The target is a TPR domain-containing protein from Brachyspira.

Target sequence: MHGAYMKYIIILFIIITNIIYSYESKEINNFYNEYYSSSYSIKSIENNTSRTYKNIYALIKSKSITNEKEKYNYLKDAINANKDYTKSEDIDYLISVSELMSYIVYYSGLSEKISFGSKSKEIYKDILEKDNSNFFALLGTAIGYMHAPAIAGGSNKKAFEYFNEALDNAKEKYQKYLSYIWLSQYYFKVKDDENYNKYIEMSKEIYENGELLKEAIERNNTKNKPL

Starting nanobody, numbered sequentially along its chain: EVQLVESGGRLVRTGGSLRLSCAASGSTSSLDYMGWFRQAPGKEREVVALINLANGETWHADFVKGRFTISRDNAKNTVYLQMNSLKPEDTAVYYCAASSDLTRFIYWGQGTQVTVSS

Backbone model:
Amino acid sequence: MHGAYMKYIIILFIIITNIIYSYESKEINNFYNEYYSSSYSIKSIENNTSRTYKNIYALIKSKSITNEKEKYNYLKDAINANKDYTKSEDIDYLISVSELMSYIVYYSGLSEKISFGSKSKEIYKDILEKDNSNFFALLGTAIGYMHAPAIAGGSNKKAFEYFNEALDNAKEKYQKYLSYIWLSQYYFKVKDDENYNKYIEMSKEIYENGELLKEAIERNNTKNKPL
Amino acid sequence: EVQLVESGGRLVRTGGSLRLSCAASGSTSSLDYMGWFRQAPGKEREVVALINLANGETWHADFVKGRFTISRDNAKNTVYLQMNSLKPEDTAVYYCAASSDLTRFIYWGQGTQVTVSS
Repeated sequence: MHGAYMKYIIILFIIITNIIYSYESKEINNFYNEYYSSSYSIKSIENNTSRTYKNIYALIKSKSITNEKEKYNYLKDAINANKDYTKSEDIDYLISVSELMSYIVYYSGLSEKISFGSKSKEIYKDILEKDNSNFFALLGTAIGYMHAPAIAGGSNKKAFEYFNEALDNAKEKYQKYLSYIWLSQYYFKVKDDENYNKYIEMSKEIYENGELLKEAIERNNTKNKPL
Repeated sequence: EVQLVESGGRLVRTGGSLRLSCAASGSTSSLDYMGWFRQAPGKEREVVALINLANGETWHADFVKGRFTISRDNAKNTVYLQMNSLKPEDTAVYYCAASSDLTRFIYWGQGTQVTVSS
């Protein structure tokens, strides 16, 4: 009887642990669903003490900084708060670090574009070894293949494969929205206007007034560049 | 629409120096980056050095750092590769390449042979 009782306690502990982990992921997903739908409130995470949420907050806040040198310095400081990230096995945390590194690339000089891009790619690779269907790691890998210099392993073919894998694993409304936007950006880059317009329209069906979609269209039209 | 012409490849002794040149002509106003790549027999093409044409910022691969220097002449749309302390493993065809972004180099020169003898 004591041995059977201990087995039930262990099983219950595993169930409770999984529920708690699922709740944390659900909270992150609820935040992103609101954010990508143009609600734009970051108040729910503003004072969170978790490094993961501090990184998410820093990324989003950095987008409102208009001076590019000030934005770069803000992002650099946020990244530097994570210098021991390679010691972590927390997938949500590692994603939050990798997204900071992916974003600072746009504002970095040549050497740091290559360095941060390579570090971000390695983080996603390590996540996929642990969880091969992780949406953010699949999407981040695809974006990396699309934007990486050919010399750092960039590949439109691999980008397309990973974008579609991400879409196949998009379980949240905002994740489908992200997948459609980034597929539209892939098709913009390879100059396939028909599929570009198709995925733009599919993105509108998710969030008609979504801010990321507006940003993508504006950049495509005014700068002739993908995100 | 953009043409790249390399020159300066030749035979040199180990420890020697060599300067490669790449002249860009045509529709060069759309270019943001230029660089030097190399391909040794039986190996894949690899980047040696890059330069941002707008601000002059450079990058060099670790295997050439301290020995090779990329530079430019803004007036002529020409980039250079100064190669010092040459080793036999630097023997390769050196290519000039140019692009509007780092994800894709779409303009390539014909290549110039560098041979480093022992």

All structures and binding outcomes here are computed predictions, not measurements.

## Candidate 1: L102P

The starting design, our first reference, has no reliable placement on the target, so its CDR3 residue Leu102 has no assignable contacts. What does L102P do?

Prediction: The candidate is a poorer predicted binder. It also lacks a reliable placement, so contacts cannot explain the drop.

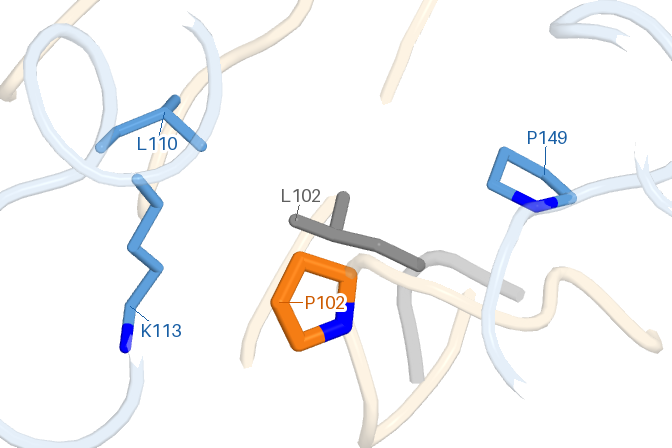
L102P near target Leu110, Lys113 and Pro149, with the old side chain gray, the new one orange and target residues blue. In every panel, a dashed line is a polar contact in that particular model; the text goes by what most predictions agree on, which may be fewer bonds.

## Candidate 2: L50H, I51M, R104L

With no settled contacts to go on, what should we expect from L50H and I51M in CDR2, plus R104L in CDR3?

Prediction: This combination is predicted to bind more weakly. Its position remains uncertain, leaving no structural explanation.

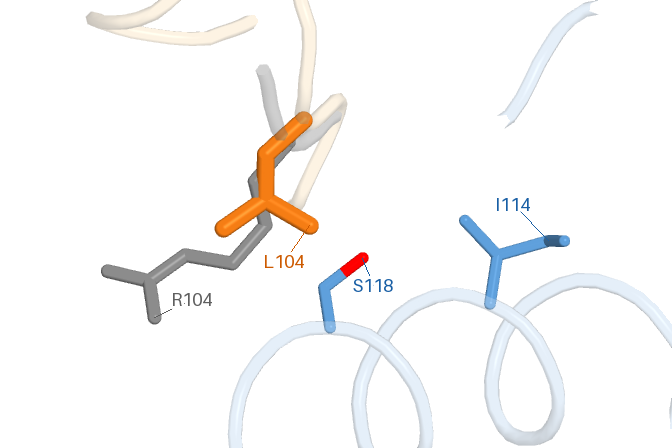
R104L near target Ile114 and Ser118, with the old binder overlaid on the new pose.

## Candidate 3: F105K

Phe105 in CDR3 likewise has no defined partner. What happens when F105K trades its aromatic ring for a flexible, positively charged chain?

Prediction: This is a far better predicted binder and becomes the reference. The nanobody now settles against target Leu110 and the loop around Ile151, yet its Lys105 makes no consistent target contact. The benefit may be indirect, perhaps through the shape of CDR3.

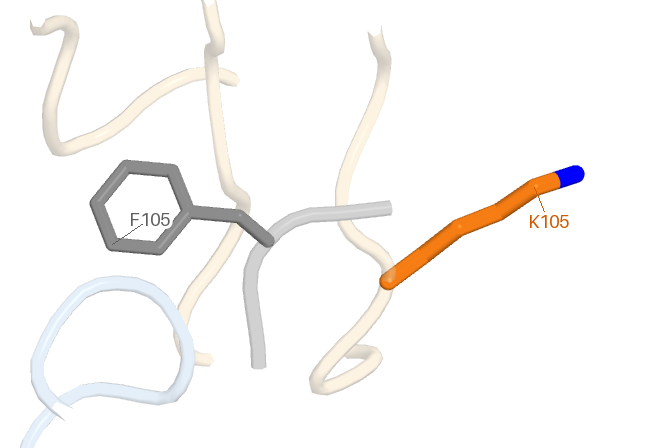
F105K, with the old binder overlaid on the new pose and no target residue near enough to draw.

## Candidate 4: S99V

Ser99 in CDR3 rests against target Ile151. How does the hydrophobic replacement S99V fare beside that hydrophobic neighbour?

Prediction: It is predicted to bind far more weakly, and the defined pose disappears. Valine may be too bulky here, or the serine hydroxyl may help shape the loop.

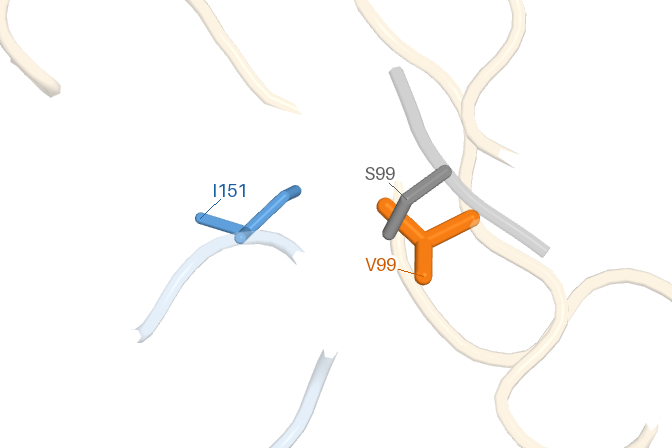
S99V beside target Ile151.

## Candidate 5: S30R, R104N, K105F

Binder Arg104 hydrogen-bonds to the target backbone at Tyr145 and Ala148, touches Gly154, and lies near the similarly charged Lys189. Ser30 in CDR1 and Lys105 in CDR3 have no lasting contacts. What follows from S30R, R104N and K105F together?

Prediction: The result is a much poorer predicted binder with no dependable placement. Restoring Phe105 could account for this, given candidate 3, but the changes are not separated.

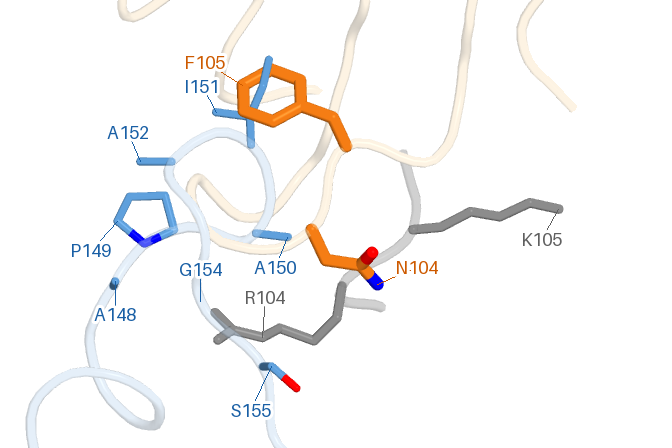
R104N and K105F overlaid on the earlier pose, near target Ala148 through Ala152, Gly154 and Ser155.

## Candidate 6: W59T

Trp59 in CDR2 lies against the target's helical residues Leu110, Ser111 and Ile114. What does shrinking it with W59T do?

Prediction: Predicted binding is about the same, and the reference keeps Trp59. Binder Thr59 loses target Ile114 but still touches Leu110 and Ser111, hydrogen-bonding to the latter. Binder Arg104 gains a hydrogen bond to target Asn156, and binder Ile106 reaches target Ile151. These gains may offset the lost packing.

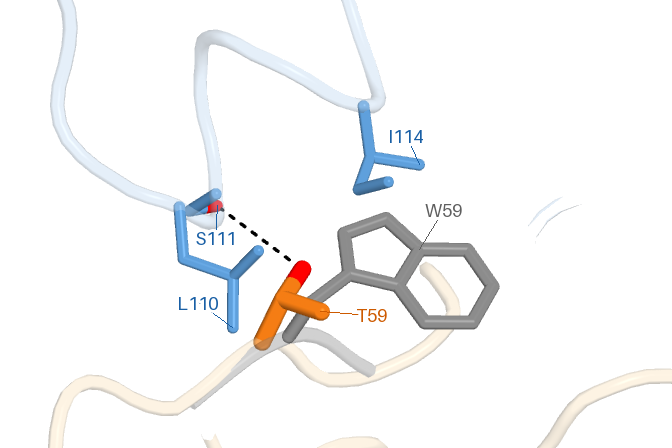
W59T beside target Leu110, Ser111 and Ile114.

## Candidate 7: S99M

Return to binder Ser99, against target Ile151. How does S99M, with its long, flexible side chain, compare?

Prediction: Methionine makes a far poorer predicted binder, without a settled pose. Flexibility apparently does not make up for the added size or missing hydroxyl.

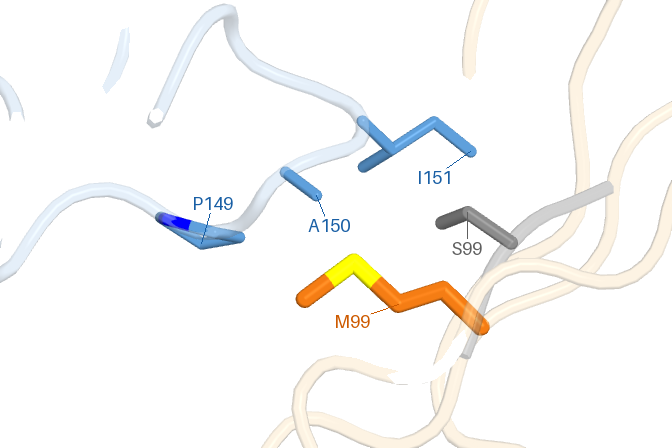
S99M near target Pro149, Ala150 and Ile151.

## Candidate 8: S99I

What if S99I replaces the same serine, setting a branched isoleucine opposite target Ile151?

Prediction: The candidate is predicted to bind much more weakly and cannot be reliably placed. Along with valine and methionine, this suggests that a hydrophobic neighbour need not leave room for a larger hydrophobic group.

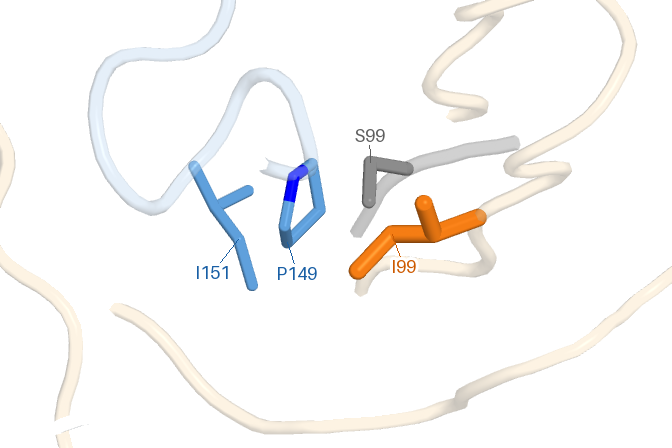
S99I near target Pro149 and Ile151.

## Candidate 9: G35W

Gly35 in CDR1 only grazes target Ile151. What comes of adding a large ring system with G35W?

Prediction: This is a far poorer predicted binder, and its placement becomes uncertain. Glycine's lack of a side chain probably leaves space that the target loop needs.

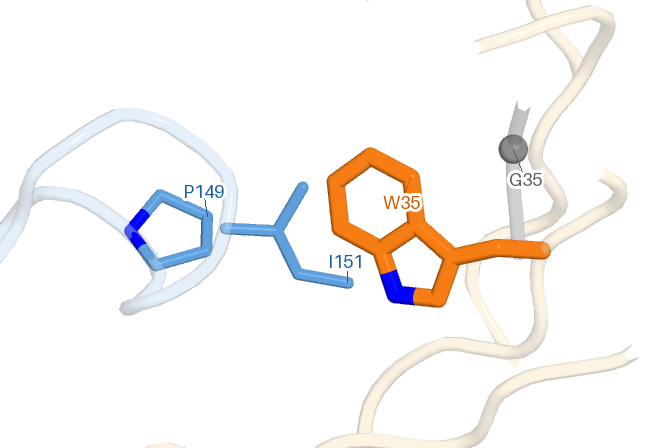
G35W near target Pro149 and Ile151.

## Candidate 10: Y33I, G35W, E57D

In CDR1, Tyr33 contacts target Leu110, Pro149 and Ile151, while Gly35 brushes that isoleucine. Glu57 in CDR2 touches target Gly109 and hydrogen-bonds to the Leu110 backbone. How do Y33I, G35W and E57D act together?

Prediction: The nanobody is predicted to bind far more weakly, with no clear pose. G35W does that alone, so we learn little about removing the tyrosine ring or shortening the acid.

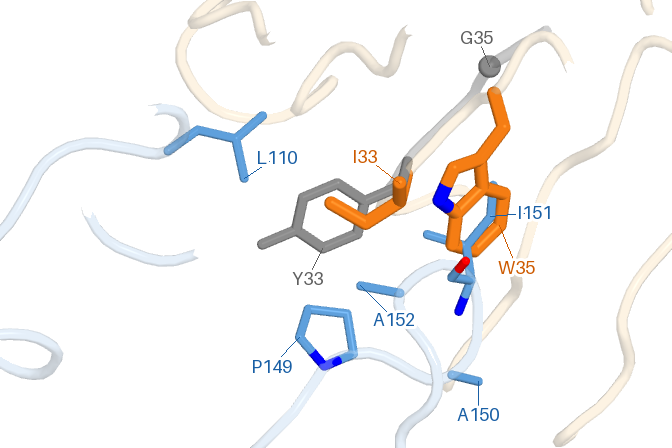
Y33I and G35W overlaid on the earlier pose, near target Leu110 and Pro149 through Ala152.

## Candidate 11: Y33D, T58N, W59P

Binder Tyr33 and Trp59 both lean on target Leu110, while Thr58 in CDR2 skims target Leu110 and Ser111. Where do Y33D, T58N and W59P lead?

Prediction: They give a much poorer predicted binder that lacks a trustworthy placement. Aspartate may put charge against nonpolar surface, and proline may distort the binder's strand, though neither is tested alone.

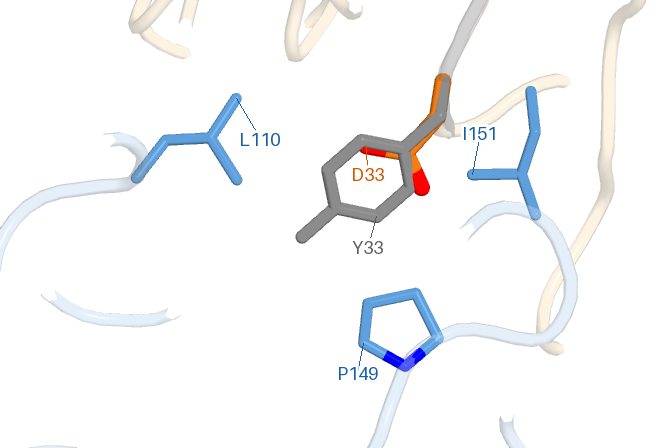
Y33D overlaid on the earlier pose, near target Leu110, Pro149 and Ile151.

## Candidate 12: R104L, K105F, I106P

In CDR3, Arg104 bonds to the target backbone, Lys105 has no regular partner, and Ile106 meets target Ala150. What is the effect of R104L, K105F and I106P?

Prediction: This candidate is predicted to bind far more weakly, and the pose is lost. Missing hydrogen bonds, the restored phenylalanine and a constrained backbone are all possible causes.

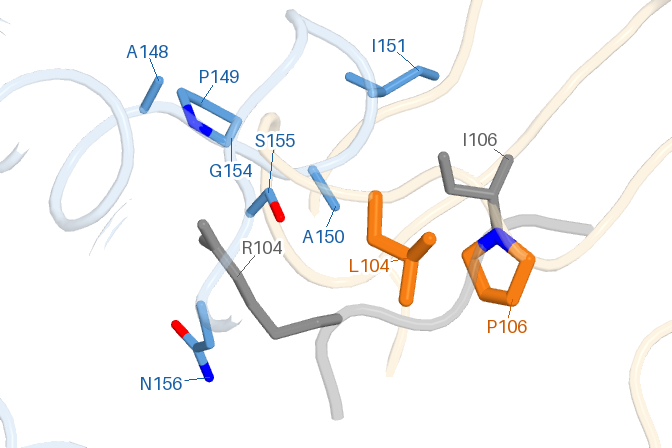
R104L and I106P overlaid on the earlier pose, near target Ala148 through Ile151 and Gly154 through Asn156.

## Candidate 13: I106Y

Binder Ile106 sits against target Ala150. What does I106Y do by itself?

Prediction: Tyrosine yields a far poorer predicted binder. It still touches target Ala150, so the contacts do not explain the loss, although the ring may be awkward to accommodate.

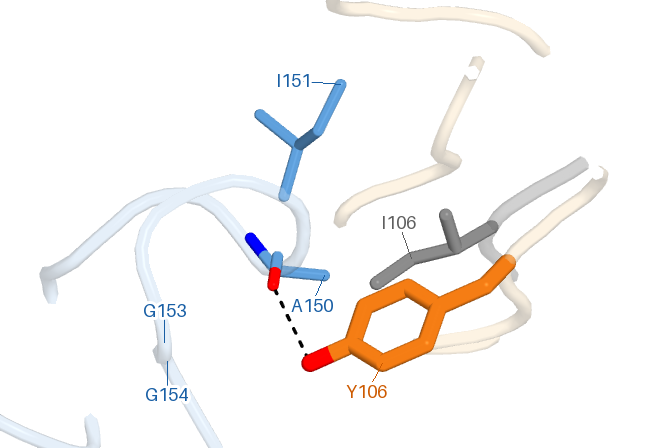
I106Y near target Ala150, Ile151, Gly153 and Gly154.

## Candidate 14: L102P, R104N, I106A

Binder Leu102 has no persistent contact, Arg104 bonds to the target backbone near target Lys189, and binder Ile106 touches target Ala150. How does the nanobody respond to L102P, R104N and I106A?

Prediction: It is predicted to bind more tightly and becomes the reference. Binder Pro102 rests on target Lys189, and its backbone hydrogen-bonds to target Asn156. Binder Asn104 touches target Ala150 and Asn156, bonding to the former's backbone, while binder Ala106 just brushes target Ala150 and Ile151.

Relieved charge repulsion and a better-fitting loop may both contribute, but no single change earns the credit. L102P alone hurts the starting design, so context appears to matter.

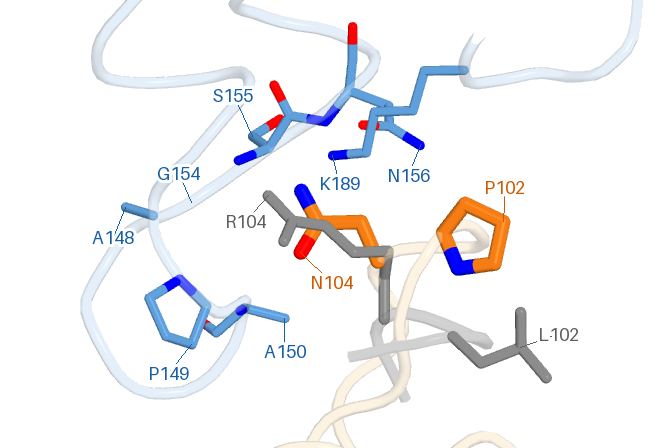
R104N and L102P near target residues including Ala150, Asn156 and Lys189.

## Candidate 15: L50A, N104H, A106M

Leu50 in CDR2 contacts target Ile151. In CDR3, Asn104 engages target Ala150 and Asn156, and binder Ala106 lightly meets the target loop. What do L50A, N104H and A106M bring?

Prediction: The outcome is a poorer predicted binder. Binder His104 hydrogen-bonds to target Met146, Ala148, Asn156 and Lys189. Binder Ala50 and Met106 touch target Ile151, and binder Asp101 reaches target Pro149. However, binder Trp59, Ser99 and Pro102 lose their packing against target Ser111, Ile151 and Lys189, respectively. The new bonds may come at the expense of fit elsewhere.

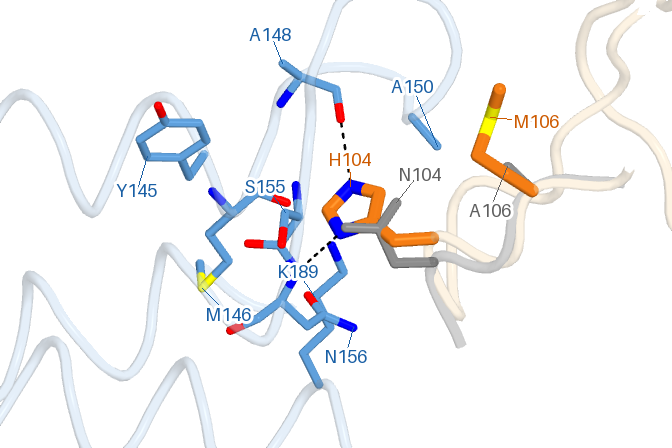
N104H and A106M near target residues including Met146, Ala148, Ala150, Asn156 and Lys189.

## Candidate 16: Y33F, S99T, T103K

Binder Tyr33 now touches target Leu110 and Pro149, and binder Ser99 meets target Ala150 and Ile151. The backbone of Thr103 in CDR3 hydrogen-bonds to target Asn156. What happens with Y33F, S99T and T103K?

Prediction: The candidate is predicted to bind much more weakly. Binder Phe33 keeps the tyrosine's contacts, while Thr99 and Asn104 add hydrogen bonds to the target backbone. But binder positions 102 to 104 largely let go of target Asn156 and Lys189. That loss may explain the drop, though the responsible change is unclear.

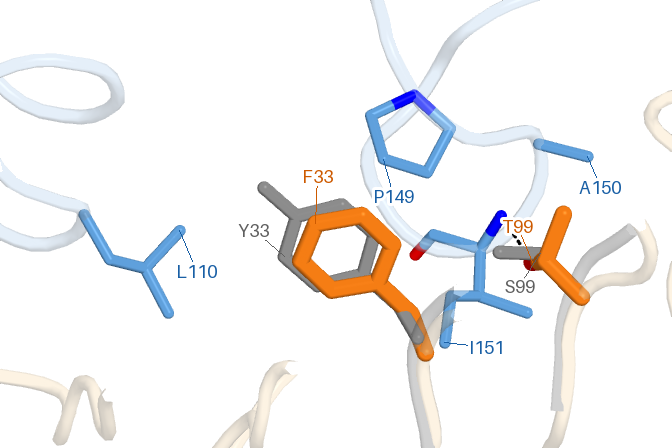
S99T and Y33F near target Leu110, Pro149, Ala150 and Ile151.

## What does this target want?

The best design is candidate 14, carrying L102P, R104N, F105K and I106A. It is a far better predicted binder than the start, with a confidently modelled interface.

Final sequence: EVQLVESGGRLVRTGGSLRLSCAASGSTSSLDYMGWFRQAPGKEREVVALINLANGETWHADFVKGRFTISRDNAKNTVYLQMNSLKPEDTAVYYCAASSDPTNKAYWGQGTQVTVSS

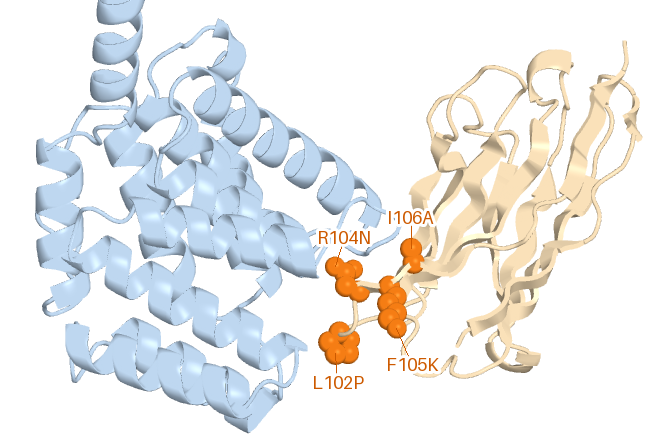
The final complex, with the target pale blue, the binder pale orange and side chains that differ from the start as orange spheres.

The predictions favor hydrophobic packing around target Ile151, supplied by binder Leu50 and framework Phe37, with the binder's small Gly35 and Ser99 nearby. Binder Tyr33 lays an aromatic ring across target Leu110 and Pro149, while binder Glu57 hydrogen-bonds to that leucine's backbone. Binder Trp59 covers the adjoining helix, although threonine serves about as well in the background tested.

In CDR3, the predictions favor lysine over phenylalanine at 105, and the combination of rigid Pro102, neutral polar Asn104 and small Ala106. With the Thr103 backbone, this loop engages target Ala150, Asn156 and Lys189. They disfavor tryptophan at binder position 35, larger hydrophobic residues at 99, tyrosine at 106, and combinations that add hydrogen bonds while loosening the hold of Pro102 on the target.